Client: The target is the ribonuclease VapC from an Actinomycetes bacterium: MIIYVDTSVLVTLIKRESTTDPVIAYLDDLTEDQHPLVAGQLVETEMRRVANRFGIDQMAVLPVLERINVVDHTPVDFRQAGLMQSRELGTLDALHLATALRTQASALLTFDTRLERYCVMLGLPVLDVHRPRTRPNLGAYAH

The starting design is this minibinder: MLTPEEAFAEAERFVRENPDKFRSAELDSATGVIRIVATSGITYRIYGLGRNATALQRWLARLLRMPP

In silico complex, binder last:
Amino acid sequence: MIIYVDTSVLVTLIKRESTTDPVIAYLDDLTEDQHPLVAGQLVETEMRRVANRFGIDQMAVLPVLERINVVDHTPVDFRQAGLMQSRELGTLDALHLATALRTQASALLTFDTRLERYCVMLGLPVLDVHRPRTRPNLGAYAH
Amino acid sequence: MLTPEEAFAEAERFVRENPDKFRSAELDSATGVIRIVATSGITYRIYGLGRNATALQRWLARLLRMPP
Repeated sequence: MIIYVDTSVLVTLIKRESTTDPVIAYLDDLTEDQHPLVAGQLVETEMRRVANRFGIDQMAVLPVLERINVVDHTPVDFRQAGLMQSRELGTLDALHLATALRTQASALLTFDTRLERYCVMLGLPVLDVHRPRTRPNLGAYAH
Repeated sequence: MLTPEEAFAEAERFVRENPDKFRSAELDSATGVIRIVATSGITYRIYGLGRNATALQRWLARLLRMPP
């Protein structure tokens, strides 16, 4: 299964948050299970902007990029991103999704609710780092 | 510890050894980024990860698992 991972997930690996440890565990499990992780080159730019904004050493970005298969965006990706019919989807999220679709991602990993809503509309699965895909949800509850 | 040029030599060797899946490798000497073009047309970026040869080989091995 090819999983596209966006910047909202990856940045937790350079700017520690409550989701950081669940993200690390989830990505490690996917890699161990031989599921390729993919992201477009935009993730490098976005993470370096975050590092700059918060005074984080630029060298912190490299180990995150080592976890995934980073691919170039193409002119087709930019055009397809512009054509997406969603009034709320931002330009950068649309570009992520266009690249995910071109690379034949079977699922997306994102914390961005606008991107998640559009993926649900398209029928593209969105994974949750707190809920394993193959396990019964033994703690099933309304949040 | 590998330089960008040493890592590029490994990437070129990797491409030559796997011609059914990969078309070419290119080094951007200004940034140290290596680009590997798959036969599918997907271009993969390697961000100066050549701190040692084992890490680079592990990354290249993962790339082989991408579908064509």

Consultant: All structures and changes in binding discussed here are computed predictions, not measurements.

Client: What does Y44->I + Y47->I + P67->I do? Binder Y44 packs against target N69 and V71, and binder P67 against target I2. Binder Y47 hydrogen-bonds to target E44 and touches L65 and V70.

Consultant: Predicted affinity is far lower, and no reliable binding pose emerges. Losing two aromatic rings and a hydroxyl bond may be too much, but the three replacements cannot be judged separately.

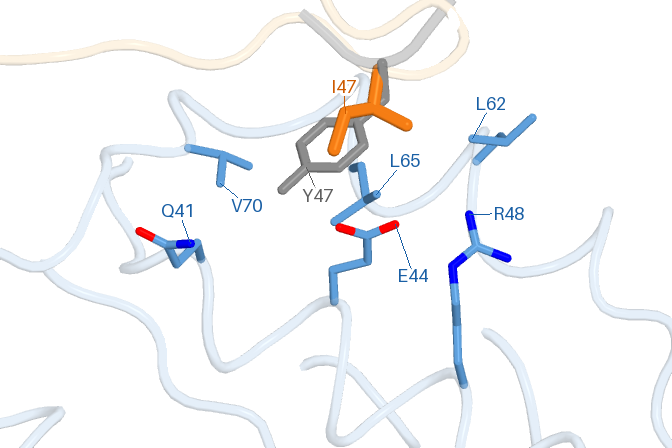
Y47->I overlaid on the earlier pose near target E44, L65 and V70, with the old side chain gray, the new one orange and target residues blue. The close-ups each come from a single predicted structure, whose polar contacts are dashed; the text follows the consensus of the predictions, so the two can differ.

Client: And R62->E? This arginine, in the binder's second helix, hydrogen-bonds to the backbone of target E66.

Consultant: The modelled interface deteriorates sharply, leaving no dependable pose. Glutamate cannot donate that bond, and it probably meets repulsion from the acidic E66.

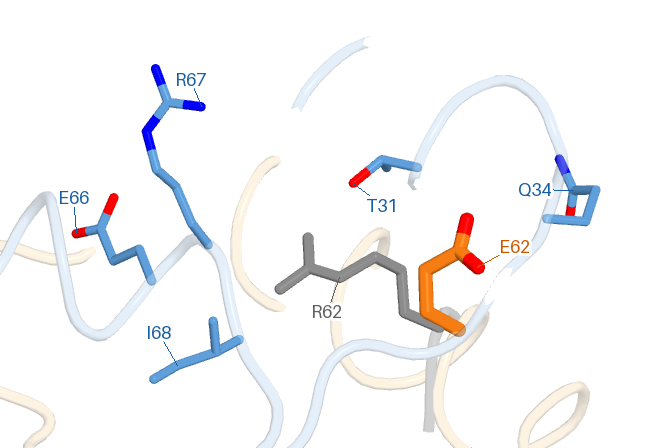
R62->E overlaid on the earlier pose beside target E66, R67 and I68.

Client: How about I42->V + R65->D + M66->W? Binder I42 rests on target V71 and T103, binder R65 hydrogen-bonds to target Q34, and binder M66 lies against target I2, P36, V38 and N69.

Consultant: The predicted effect is strongly negative, with the binder's placement uncertain. Valine may underfill one patch or tryptophan crowd another, and the charge reversal could also contribute.

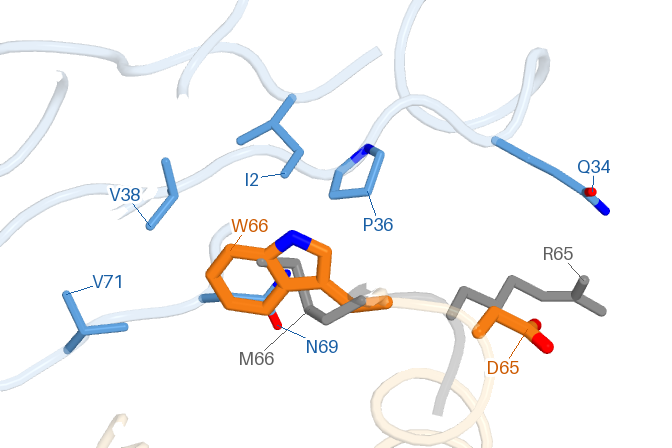
M66->W and R65->D with target I2, Q34, P36 and V38.

Client: What about R35->E + P67->R? Binder R35, on the second strand, forms a salt bridge with target D72, while the binder's tail meets target I2 through P67.

Consultant: The pair is predicted to destabilize the complex severely, and no convincing pose remains. One replacement turns attraction into likely repulsion and the other puts a charge against a nonpolar residue. Either could be responsible.

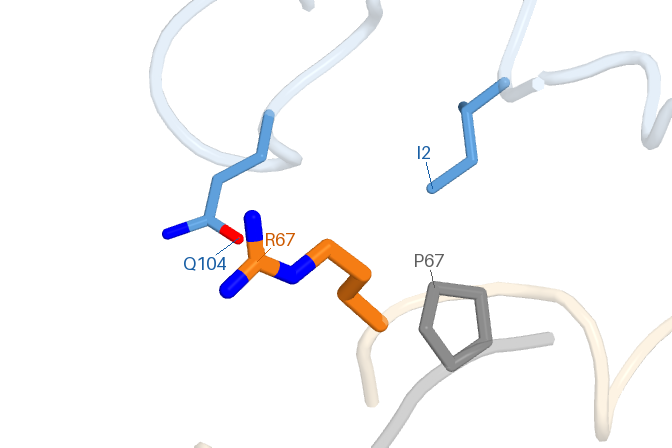
P67->R near target I2 and Q104.

Client: Take I42->V + R65->E, where the original residues contact target V71 and T103, and target Q34, respectively.

Consultant: Predicted binding is much weaker, without a trustworthy pose. Binder M66 is intact here, so the shorter residue at 42, the acid at 65 or their combination is enough for the loss.

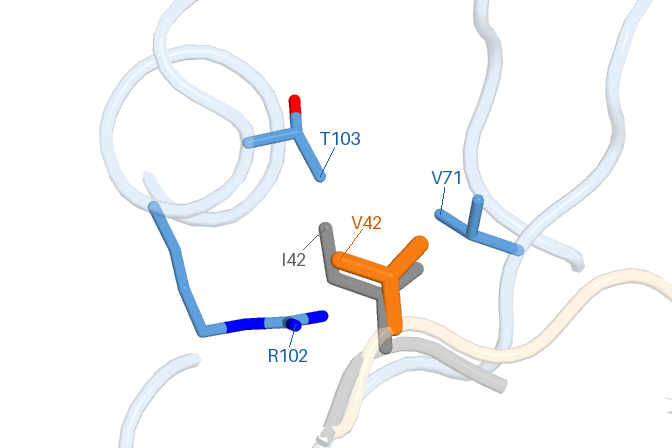
I42->V overlaid on the earlier pose by target V71, R102 and T103.

Client: What happens with T43->Y? This threonine, on the binder's third strand, touches target D72 and shares a backbone hydrogen bond with it.

Consultant: It is predicted to impair binding. Both interactions survive, so the contacts do not explain the decline. A compact, beta-branched residue may simply suit this strand position better.

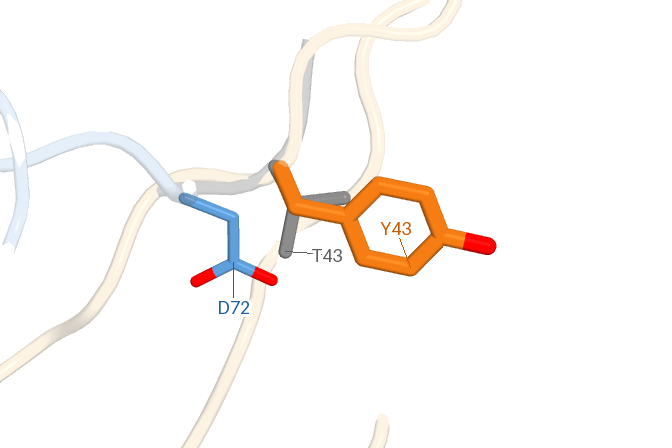
T43->Y next to target D72.

Client: And R45->K? Binder R45 bonds backbone to backbone with target V70, packs against it, and forms a salt bridge with target D72.

Consultant: The modelled interface deteriorates badly, and the pose becomes unreliable. Keeping the charge is evidently not enough. Lysine may reproduce neither arginine's packing nor its hydrogen-bond geometry.

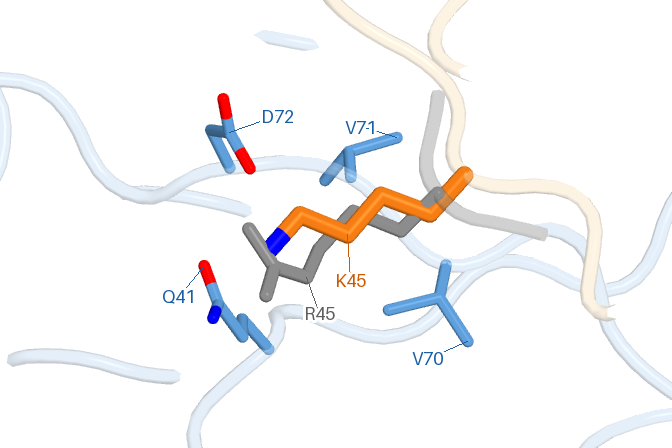
R45->K among target Q41, V70, V71 and D72.

Client: What about Y47->F, in the binder loop that covers target E44, L65 and V70 and hydrogen-bonds to E44?

Consultant: Predicted affinity is lower. The ring still lies against all three residues, but the hydrogen bond goes with the hydroxyl, which suggests that this bond matters.

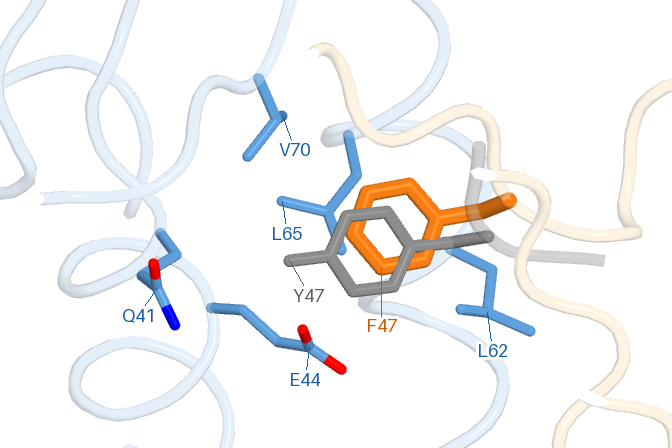
Y47->F against target E44, L65 and V70.

Client: How does I42->E fare, replacing the isoleucine that sits on target V71 and T103?

Consultant: The predicted effect is heavily negative, and no credible pose is found. A carboxylate would probably give up its surrounding water at this largely nonpolar patch and get little in return.

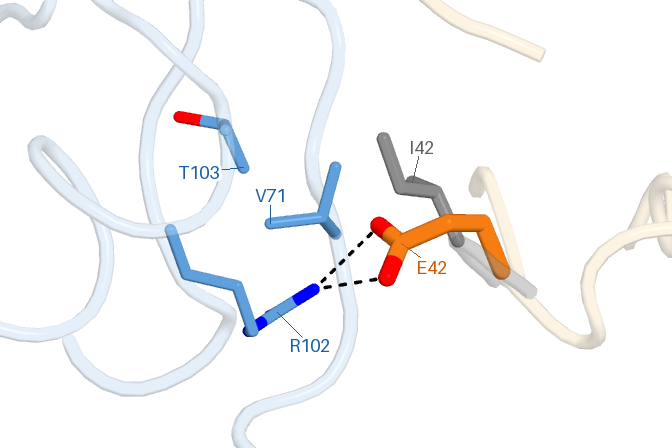
I42->E near target V71, R102 and T103.

Client: Consider R45->L + A55->I. Binder R45 contacts target V70 and D72, whereas A55, in the binder's second helix, has no lasting contact with the target.

Consultant: This variant is predicted to improve binding and becomes the reference in place of the starting design. Binder L45 gives up the salt bridge but keeps the backbone bond and packs against target Q41 and V70. Binder I55 reaches target E66, and binder W59 now touches target L65. The added packing plausibly outweighs the lost charge pair, though neither replacement can be credited alone.

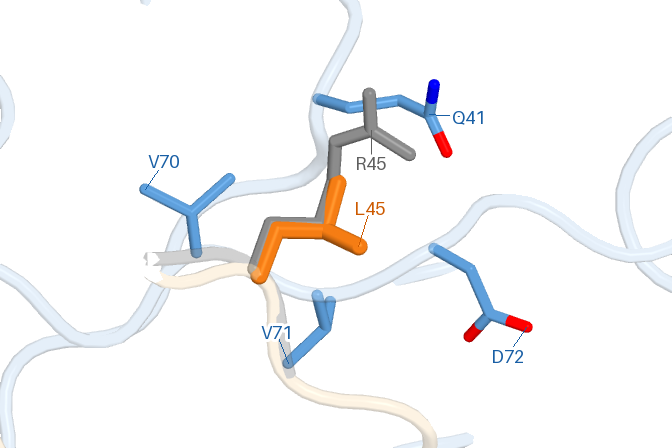
R45->L with target Q41, V70, V71 and D72.

Client: On that reference, what does A11->V + I42->V + W59->F do? Binder A11, in the first helix, makes no regular target contact. Binder I42 meets target V71 and T103, and binder W59 meets target L65 and E66.

Consultant: It is predicted to destabilize the complex greatly, leaving the pose unresolved. I42->V recurs in variants that fare this way, which makes it a suspect, but it never appears alone.

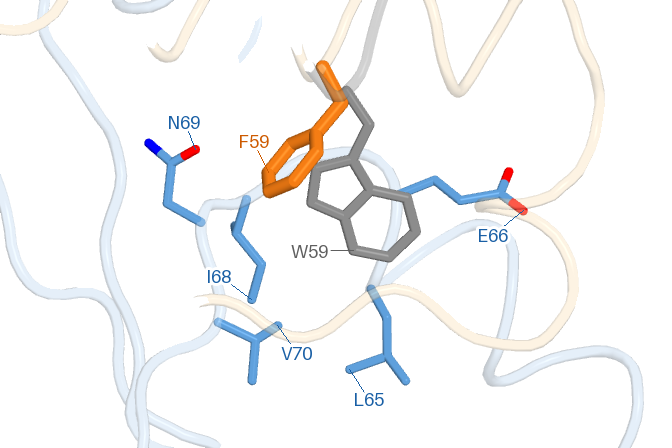
W59->F overlaid on the earlier pose beside target L65, E66 and V70.

Client: And R62->K, at the binder arginine that hydrogen-bonds to the backbone of target E66?

Consultant: Predicted affinity is higher, so this becomes the reference. Lysine bonds to the backbones of target E66 and I68 and packs along E66 through N69. Its small positive tip probably fits among the carbonyl oxygens at this helix end, which would also explain why glutamate does poorly.

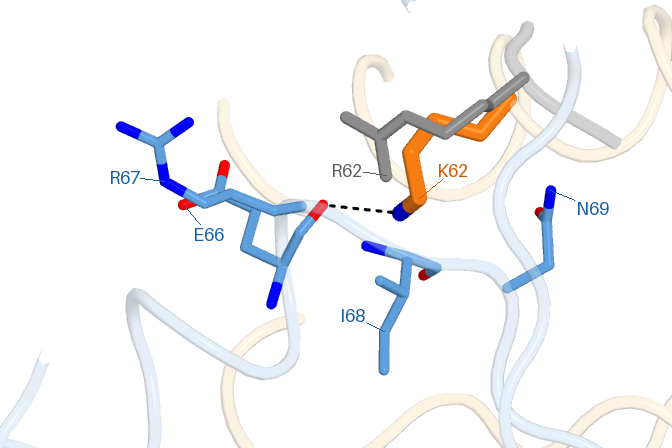
R62->K alongside target E66, R67, I68 and N69.

Client: What about I42->F, again at the contact with target V71 and T103?

Consultant: The modelled interface deteriorates drastically, with no well-defined pose. Given the glutamate result too, the site seems to need both nonpolar character and the right shape, and a rigid ring may be too bulky.

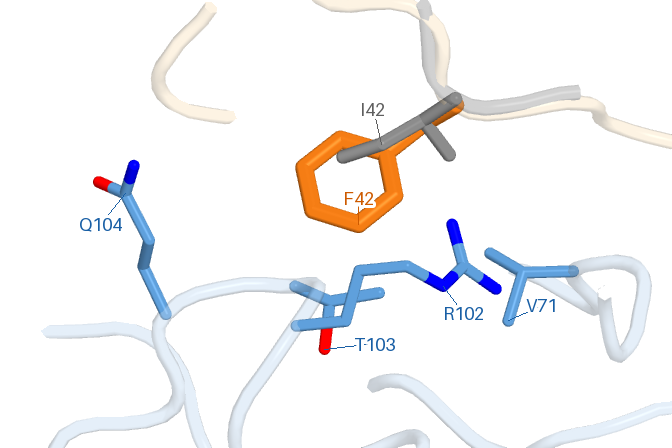
I42->F overlaid on the earlier pose near target V71, R102 and T103.

Client: Take Y47->D + L63->N. Binder Y47 has its hydrogen bond to target E44 and its packing on target L65 and V70, while binder L63 only grazes target N69.

Consultant: Predicted affinity drops steeply, and the binder has no settled placement. Aspartate removes the ring and brings a negative charge toward E44, a likely cause, although asparagine could also unsettle the binder's helix.

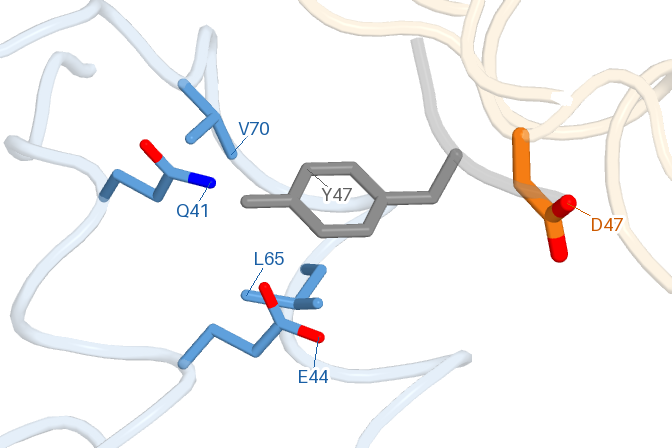
Y47->D overlaid on the earlier pose by target Q41, E44, L65 and V70.

Client: And L63->V alone, at that marginal contact with target N69?

Consultant: Predicted binding is essentially unchanged, and the reference stays. Binder V63 and K62 each gain a hydrogen bond to target N69 involving backbone, while K62 stops packing against target E66. These shifts may roughly cancel.

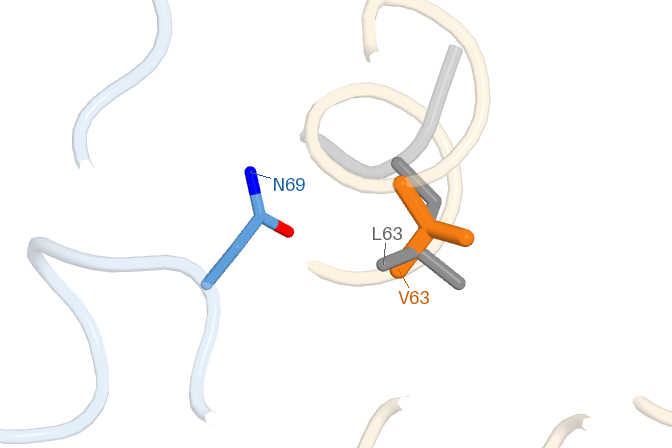
L63->V beside target N69.

Client: What does L45->V + W59->Q + R65->L do? In the reference, binder L45 touches target Q41, V70 and V71, binder W59 covers target L65, E66 and V70, and binder R65 hydrogen-bonds to target Q34.

Consultant: The predicted effect is positive, making this the reference. Binder V45 retains target Q41 and V70, including the backbone bond, and binder Q59 touches only target E66. Binder L65 packs against target Q34 and P36, and binder Y47 gains target L62. Meanwhile, binder K62 loses its bond to target I68 and its packing on E66, and binder M66 leaves target N69.

Valine's preference for strands and leucine's nonpolar contact with the proline may compensate for those losses, but their shares are unknown.

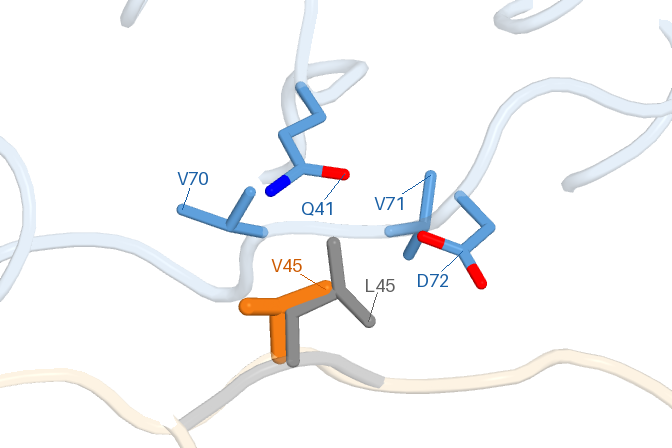
L45->V among target Q41, V70, V71 and D72.

Client: How about Q59->H, where the binder's glutamine lies against target E66?

Consultant: That replacement is predicted to impair binding and is not kept. Histidine also touches E66, so the contacts offer no clear explanation.

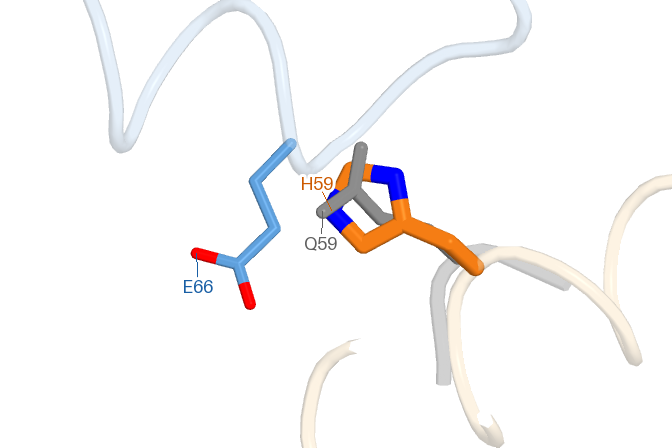
Q59->H next to target E66.

Client: Which design comes out best overall?

Consultant: The one carrying R45->V + A55->I + W59->Q + R62->K + R65->L relative to the start. Its predicted binding is far better, and its interface is modelled with confidence. Its sequence is: MLTPEEAFAEAERFVRENPDKFRSAELDSATGVIRIVATSGITYVIYGLGRNATILQRQLAKLLLMPP

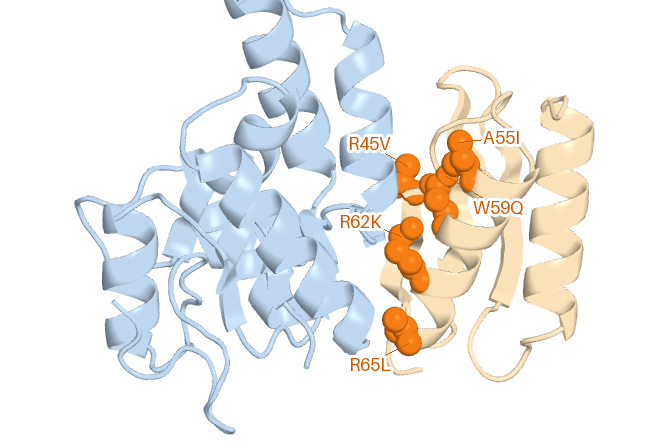
The whole final complex, with the target pale blue, the binder pale orange and side chains that differ from the start as orange spheres.

Client: So what does this target want from a binder?

Consultant: The predictions favor a strand that pairs with the target backbone at V70 and D72. On that binder strand, they favor isoleucine at 42, threonine at 43 and valine or leucine at 45, with Y44 retained against target N69 and V71. Binder position 47 does best with tyrosine, whose ring covers target L62, L65 and V70 and whose hydroxyl bonds to target Q41 and E44.

Around target E66, the favored design places R51 for a salt bridge, I55 and Q59 for packing, and K62 for a backbone bond. Binder R35 pairs with target D72, while the nonpolar binder residues L65, M66 and P67 cover target I2, P36 and V38.

In the binder, the predictions argue against glutamate at 42 or 62, phenylalanine at 42 or 47, tyrosine at 43, lysine at 45 and histidine at 59. Valine at 42 and acids at 35, 47 or 65 also look unfavorable, though that evidence comes only from combined replacements.